The target is protein HRI1 from the leotiomyceta fungi, possibly a single domain of it: MASQVVQRISVRWLPEPAYEDTNTIALNVGGYFIDFRVEKESQAIQWSRAGERILLKDDPPTYRWTHIIDSLDLTVPDEAYFNKLSNGDDIEIGSTPCPHKDGAVTEYEEVWRDITPKPLNASSWILQSQDGMTFVGKVGNVYLAIKKGADGSFLARKDTLNFSSNSWENVFRFDNASVLPRADDAIKAVEAAGRDLDRGSSLQIGEDGFIVRAFKK

The starting binder is a helical minibinder of 66 residues: MTLEEKYAALEKKRDDAKAKLKKHLDDNAGTDPDNDLVNQIKEALIMIIRIAQPRMALLAKKIAAQ

The two are predicted to dock like this:
């Protein structure tokens, strides 16, 4: 499966009109994902998680998302299928208990846009810390790092590559995100490990050990 | 809406979800803990509570700063 950076364009709970109250990005690499939803008004994390994105069937493409770490401590996997829209965006269609309808099972739609730079000039990856509590990942010009502490704390950062300066910049941080690996440090560690990285390989980013969950050249 | 009205609306939504969560748990006491629909409804109600509480805290700070 191709590595992606996808942006949510809208969410709709049928029959209500579509809206978008977040800046939402997800990374998909080799059956793993990191999802990052930031409220436009408050700049707080509405919801962020990392886990597996499991293809259940091809037609229509139907996936299950799990919660290995989750900012809201949610655990029940969700499922949905996708159709292609005429403009090239993907529409995710599912049914789930709707929060603002008191948990009534409601059909929803999410429209996603693939914003992955083409061609990809560097590897894409998702890594998990050895203690399990941190995920970091990169696709194209987007790097996400999230951590769920045992005490219930949640840390997150987003770094993006500025193509003009060819430098990675932190463009979002939540809580004490300075303890999360920077994009530059994570990328340097992955590059130093070389071309032999496979799922399950170990590497160090600073003093922290990480396990490769997904890697695509 | 005023900041106070936004806060009151969120507080009511949070408190209503807490009451519904309690009823849902009581109604399903003894049900298989792995029942997907029971757990999905539980988690939707929890989501309402956990999203509302930080928003209420931010609104409370804005109200105090007026």
């Amino acid at each position: 499966m191709a590595s992606q950076v996808v942006q949510r364009i809208s969410v709709r709970w049928l029959p209500e009109p579509a809206y978008e109250d977040t800046n939402t990005i997800a990374l998909n690499v080799g059956g793993y994902f990191i999802d990052f939803r930031v409220e436009k008004e408050s700049q707080a994390i509405q919801w962020s998680r990392a886990g597996e994105r499991i293809l259940l069937k091809d037609d229509p493409p139907t996936y299950r998302w799990t919660h290995i770490i989750d900012s809201l401590d949610l655990t029940v996997p969700d499922e949905a299928y996708f159709n292609k829209l005429s403009n090239g965006d993907d529409i995710e269609i599912g049914s789930t208990p709707c929060p603002h309808k008191d948990g009534a099972v409601t059909e929803y739609e999410e429209v996603w846009r693939d914003i992955t730079p083409k061609p990809l000039n560097a590897s894409s990856w998702i890594l998990q810390s050895q203690d399990g509590m941190t995920f970091v990942g990169k696709v194209g010009n987007v790097y996400l790092a999230i951590k769920k502490g045992a005490d219930g704390s949640f840390l997150a950062r987003k770094d993006t590559l500025n193509f003009s300066s060819n430098s990675w910049e932190n463009v979002f941080r939540f809580d004490n995100a300075s303890v999360l690996p920077r994009a530059d440090d994570a990328i340097k560690a992955v590059e130093a490990a070389g071309r032999d990285l496979d799922r399950g390989s170990s590497l160090q980013i600073g003093e922290d050990g990480f396990i490769v969950r997904a890697f695509k050249k | 809406m005023t900041l106070e009205e936004k806060y009151a609306a969120l507080e009511k939504k949070r408190d209503d979800a807490k009451a519904k969560l309690k009823k849902h748990l009581d109604d399903n006491a003894g049900t298989d803990p792995d029942n997907d629909l029971v757990n999905q409804i539980k988690e939707a109600l929890i989501m309402i509570i956990r999203i509302a509480q930080p928003r209420m805290a931010l609104l409370a700070k804005k109200i105090a700063a007026q």

The site spans strands and loops in three main stretches of the target: Glu39 to Gln46, Leu72 to Val76, and Thr96 to Val105, with Phe174 nearby. Every structure and outcome here is computed, and none comes from a measurement. Each mutant alters the best binder so far, the incumbent, and is compared with it. The first incumbent is the starting binder, which cannot be placed on the target with confidence.

## Mutant 1: positions 43 and 51

If we introduce p.Glu43Met and p.Ile51Leu, should we expect the binder to improve? No, expect a decline. Both lie in the binder's second helix, where one removes a negative charge and the other reshapes a hydrophobic side chain. Neither can be blamed separately, and there is no reliable pose to consult.

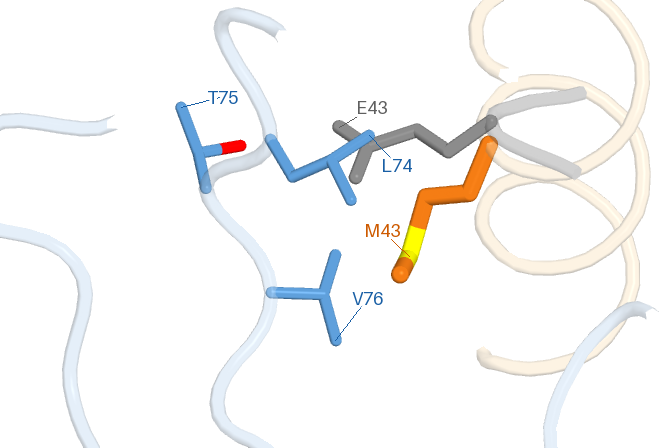
Binder mutation p.Glu43Met with target Leu74, Thr75 and Val76, showing the old side chain in gray, the new one in orange and the target's residues in blue. Each close-up shows one of several predicted models, with close polar atoms joined by dashes; a bond that most other predictions lack is treated as absent in the text.

## Mutant 2: position 50

Does p.Arg50His improve or worsen binding to the target? It worsens predicted binding. A long, positive side chain in the second helix becomes a compact, mostly neutral ring. The binder's placement is uncertain before and after, so contacts offer no explanation.

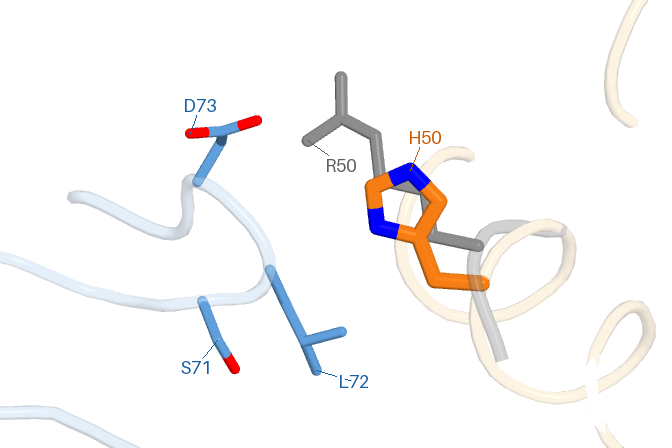
Binder mutation p.Arg50His with target Ser71, Leu72 and Asp73.

## Mutant 3: position 44

Does p.Ala44Met affect how the binder binds? It seems to: modelled binding weakens. Methionine offers far more hydrophobic surface than alanine, but adding it to the second helix leaves this binder without a settled pose.

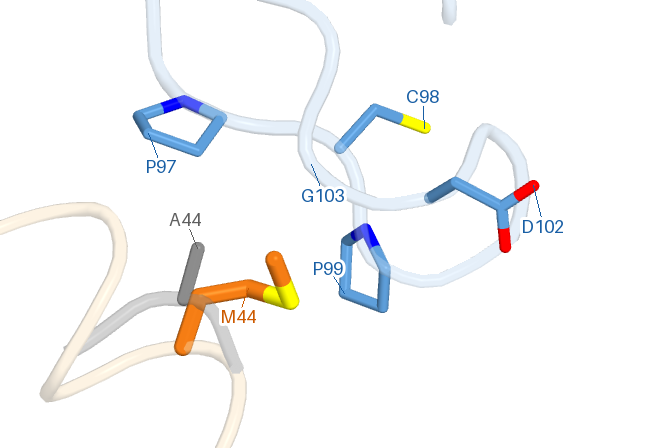
Binder mutation p.Ala44Met with target Pro97, Cys98, Pro99, Asp102 and Gly103.

## Mutant 4: positions 43 and 44

Do p.Glu43His and p.Ala44Ile strengthen binding? No, predicted binding gets weaker. An acid becomes a ring while its neighbour gains a branched side chain. With no trustworthy complex, the cause remains open.

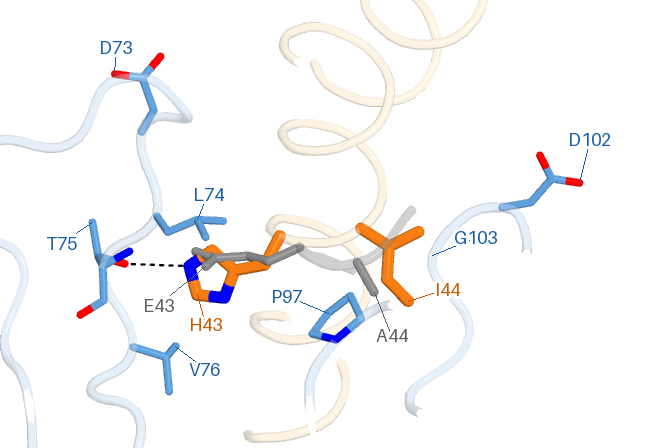
Binder mutations p.Glu43His and p.Ala44Ile with target Asp73 to Val76, Pro97, Asp102 and Gly103.

## Mutant 5: position 41

How does binding shift, if at all, with p.Ile41Val? It is not predicted to shift appreciably. Trimming one carbon preserves the branched, hydrophobic character of this second-helix residue. The pose stays uncertain, and the incumbent keeps its place.

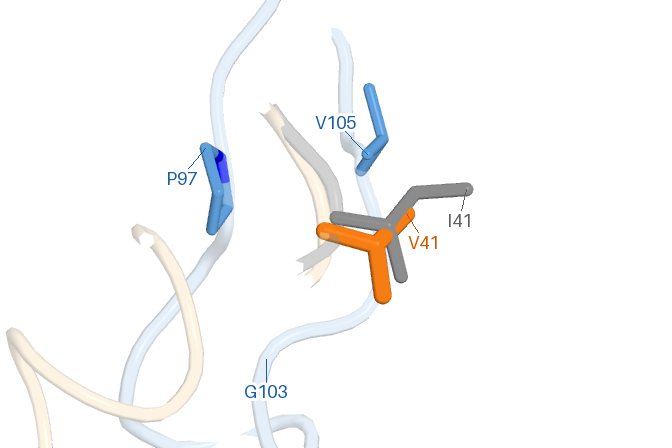
Binder mutation p.Ile41Val with target Pro97, Gly103 and Val105.

## Mutant 6: position 44

Is complex formation favoured or disfavoured by p.Ala44Lys? Disfavoured, according to the prediction. Lysine brings a charge that would be costly to bury, though the placement is too doubtful to show whether that happens.

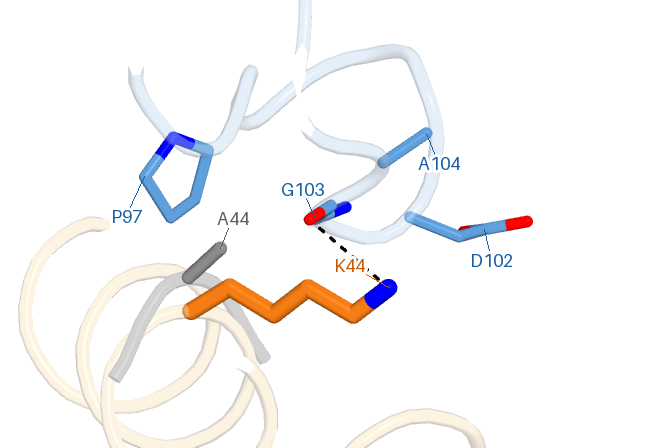
Binder mutation p.Ala44Lys with target Pro97, Asp102, Gly103 and Ala104.

## Mutant 7: positions 50 and 55

Should we expect p.Arg50Lys with p.Arg55Lys to improve the binder? No, expect no meaningful change. Both mutations conserve positive charge on the second helix, and no dependable pose emerges. Neither is kept.

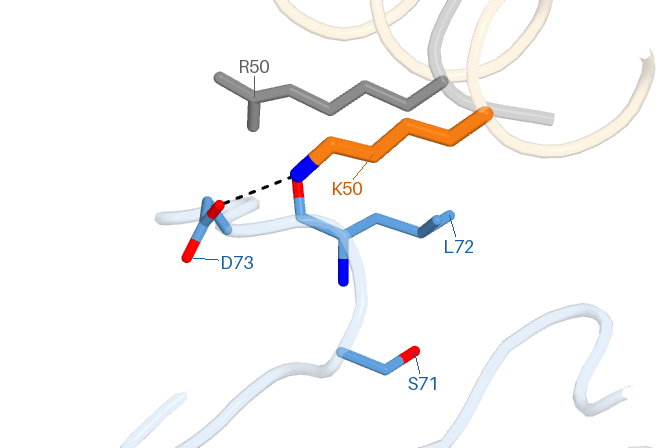
Binder mutation p.Arg50Lys with target Ser71, Leu72 and Asp73.

## Mutant 8: positions 20 and 43

Do p.Lys20Asn and p.Glu43Pro improve or worsen binding? They are predicted to worsen it. Each helix loses a charge, and proline, which cannot donate a backbone hydrogen bond, may distort the second. That is only a guess, since the mutations come together and the pose is unresolved.

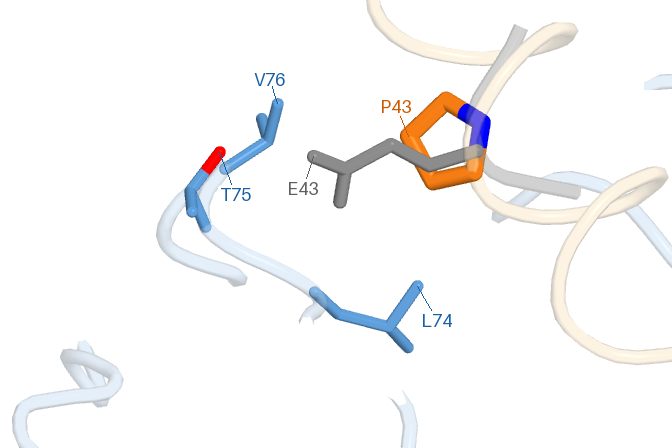
Binder mutation p.Glu43Pro with target Leu74, Thr75 and Val76.

## Mutant 9: positions 44 and 50

Does combining p.Ala44Met and p.Arg50His affect binding? It seems to: predicted binding improves greatly. Where the starting binder has no clear placement, this mutant has a defined interface. Binder Met44 nestles against target Pro97, Cys98, Pro99 and Gly103. Binder His50 hydrogen-bonds to the backbone of target Ile45 and Gln46, and rests against Gln46 and Leu72.

Flexible methionine plausibly moulds itself to the proline-rich surface, while histidine supplies both a flat face and polar atoms. Yet each mutation alone makes the prediction worse. A reasonable inference is that the helix needs both footholds to settle into this position. The double mutant becomes the incumbent.

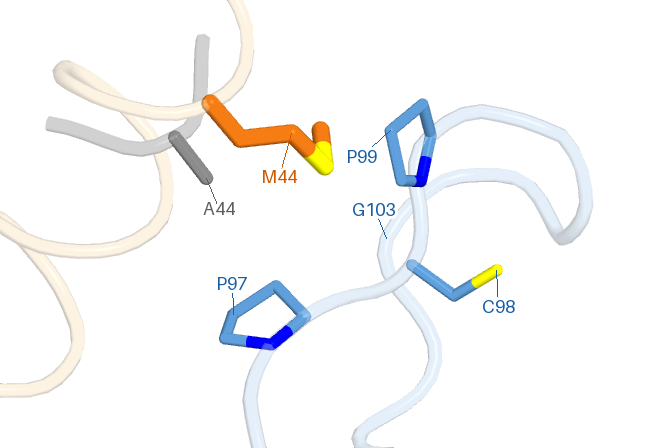
Binder mutation p.Ala44Met with target Pro97, Cys98, Pro99 and Gly103.

## Mutant 10: position 58

Does p.Leu58Lys strengthen binding? No, modelled binding gets much weaker. Binder Leu58, late in the second helix, lies against target Glu41. Lysine might seem a natural partner for that acid, but it finds no lasting contact, and the pose shifts.

Binder Asp36 gains a salt bridge to target Arg64 and packing against Val76, and binder Gln40 hydrogen-bonds to the backbone of target Pro77. Meanwhile, binder Met44 loses target Cys98 and Gly103, and binder Met47 loses target Trp47. The new contacts apparently cannot repay the lost packing, so leucine stays.

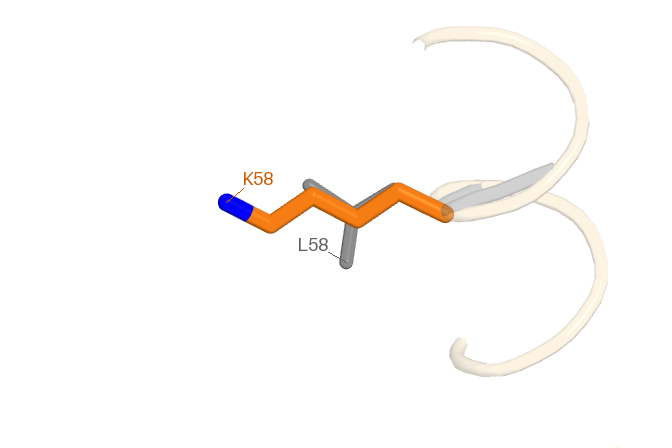
Binder mutation p.Leu58Lys, with the old binder laid onto the new pose and no target residue close enough to draw.

## Mutant 11: position 43

How does binding shift, if at all, with p.Glu43Asp? The prediction shifts sharply downward. In the incumbent, Glu43 sits against target Leu74 and Val76 and hydrogen-bonds to the backbone of Thr75 and Val76. With aspartate, the binder can no longer be placed reliably. The charge is the same but the side chain is one carbon shorter, which suggests that reaching this loop's backbone matters.

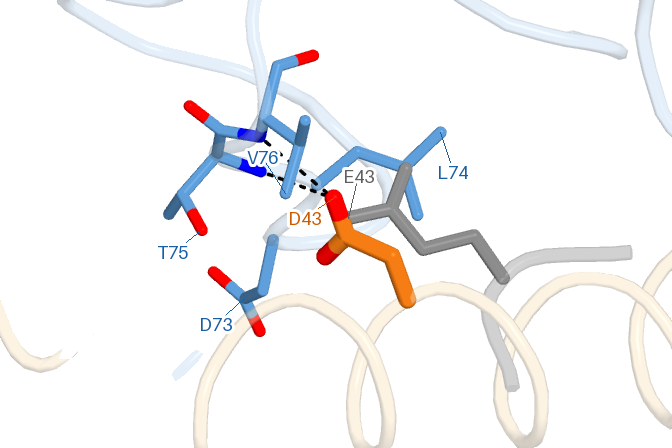
Binder mutation p.Glu43Asp with target Asp73, Leu74, Thr75 and Val76.

## Mutant 12: position 40

Is complex formation favoured or disfavoured by p.Gln40Thr? Strongly disfavoured, by the computed result. Binder Gln40, in the second helix, touches target Val76 and Pro97, spanning two stretches of the site. With threonine, confidence in the pose disappears. Its shorter reach or its poorer fit in a helix could be responsible.

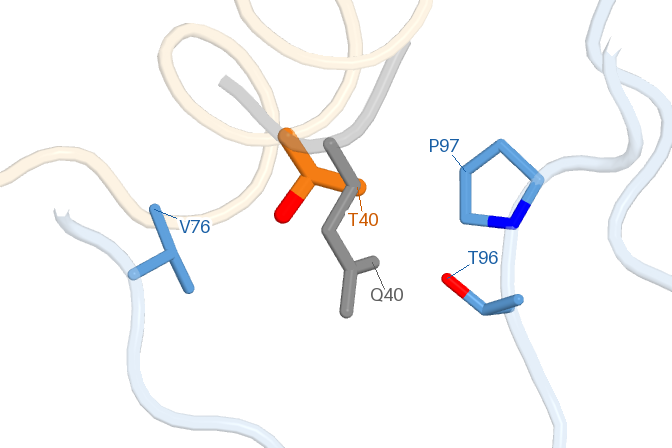
Binder mutation p.Gln40Thr with target Val76, Thr96 and Pro97.

## Mutant 13: positions 36 and 54

If we introduce p.Asp36Val and p.Pro54Tyr, should we expect an improvement? No, expect a steep decline. In the incumbent's second helix, Asp36 just grazes target Val76 and Pro54 sits against target Ala44. The mutant has no convincing pose. Tyrosine may crowd the target, or valine may unsettle the start of the helix, but this pair cannot separate those possibilities.

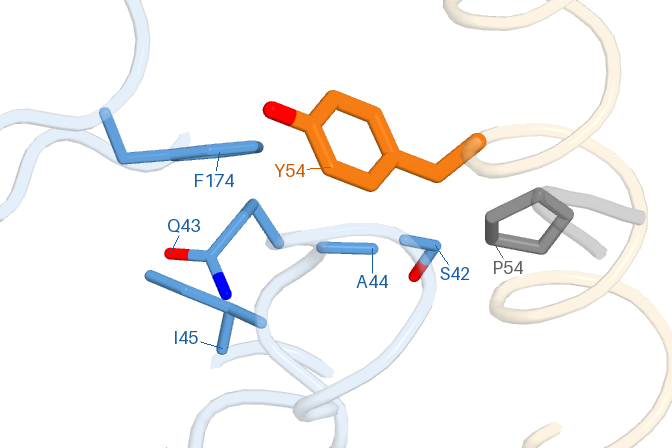
Binder mutation p.Pro54Tyr with target Ser42, Gln43, Ala44, Ile45 and Phe174.

## Mutant 14: position 36

Does p.Asp36Leu improve or worsen binding? It improves predicted binding. Like the aspartate before it, leucine only brushes target Val76, so its own contacts do not explain the gain. Elsewhere, binder Ile46 picks up target Leu74 while binder Gln40 lets go of target Val76, hinting at a small adjustment of the helix. Leu36 joins Met44 and His50 in the new incumbent.

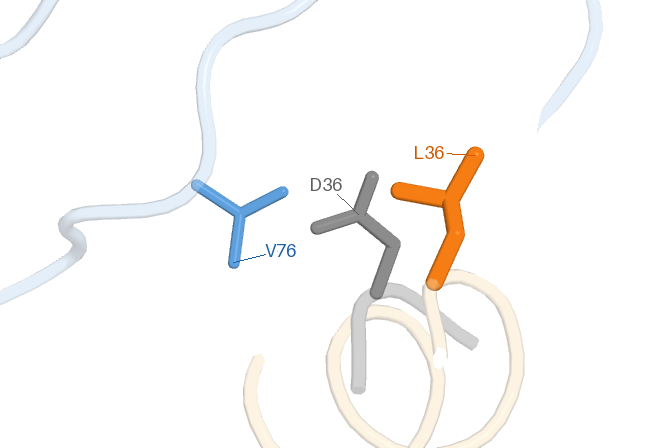
Binder mutation p.Asp36Leu with target Val76.

## Mutant 15: position 55

Does p.Arg55Asn affect how the binder binds? It seems to: modelled binding improves. Binder Arg55 lies against target Glu39 and forms a salt bridge with it, whereas asparagine hydrogen-bonds to both Glu39 and Ser42. A short amide may fit this polar patch more neatly, and it has less flexibility to give up than arginine. The mutation is kept.

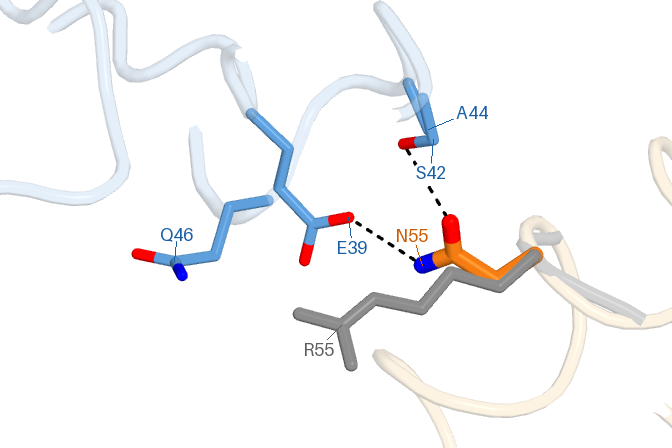
Binder mutation p.Arg55Asn with target Glu39, Ser42, Ala44 and Gln46.

## What HRI1 wants from a binder

The best design of the series carries p.Asp36Leu, p.Ala44Met, p.Arg50His and p.Arg55Asn: MTLEEKYAALEKKRDDAKAKLKKHLDDNAGTDPDNLLVNQIKEMLIMIIHIAQPNMALLAKKIAAQ

It ranks far above the starting binder, and its interface is predicted with confidence.

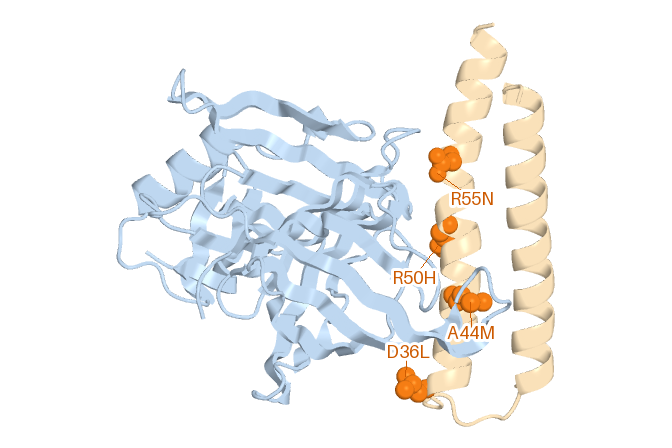
The whole final complex, with the target in pale blue, the binder in pale orange and the side chains that differ from the start as orange spheres.

The predictions favour a second helix that engages all three stretches of the site. At the target's Pro97 to Gly103 segment, they favour a flexible hydrophobic residue, binder Met44. Around it, binder Gln40 and Ile41 meet target Pro97, and binder Ile48 meets target Pro99. Met44 helps only in company with the compact polar ring of His50, which in the final complex hydrogen-bonds to the backbone of target Leu72 and leans on Leu72 and Asp73.

That same target loop calls for a long hydrogen-bond acceptor, binder Glu43, to reach Thr75 and Val76. It also suits hydrophobic cover, with binder Ile46, Met47 and Ile51 together shielding target Leu72 and Leu74.

At the target's Glu39 and Ser42, the predictions prefer a short amide, binder Asn55, to arginine. Beside it they favour hydrophobic Leu58, now against target Ala44. Leucine also beats aspartate at binder position 36, despite little direct contact. From the first helix, Lys6 and Lys20 add salt bridges to target Glu41 and Asp102, respectively.

The predictions argue against shortening binder Glu43, putting threonine at position 40 or lysine at 58, and pairing Val36 with Tyr54. They also caution against judging positions 44 and 50 one at a time.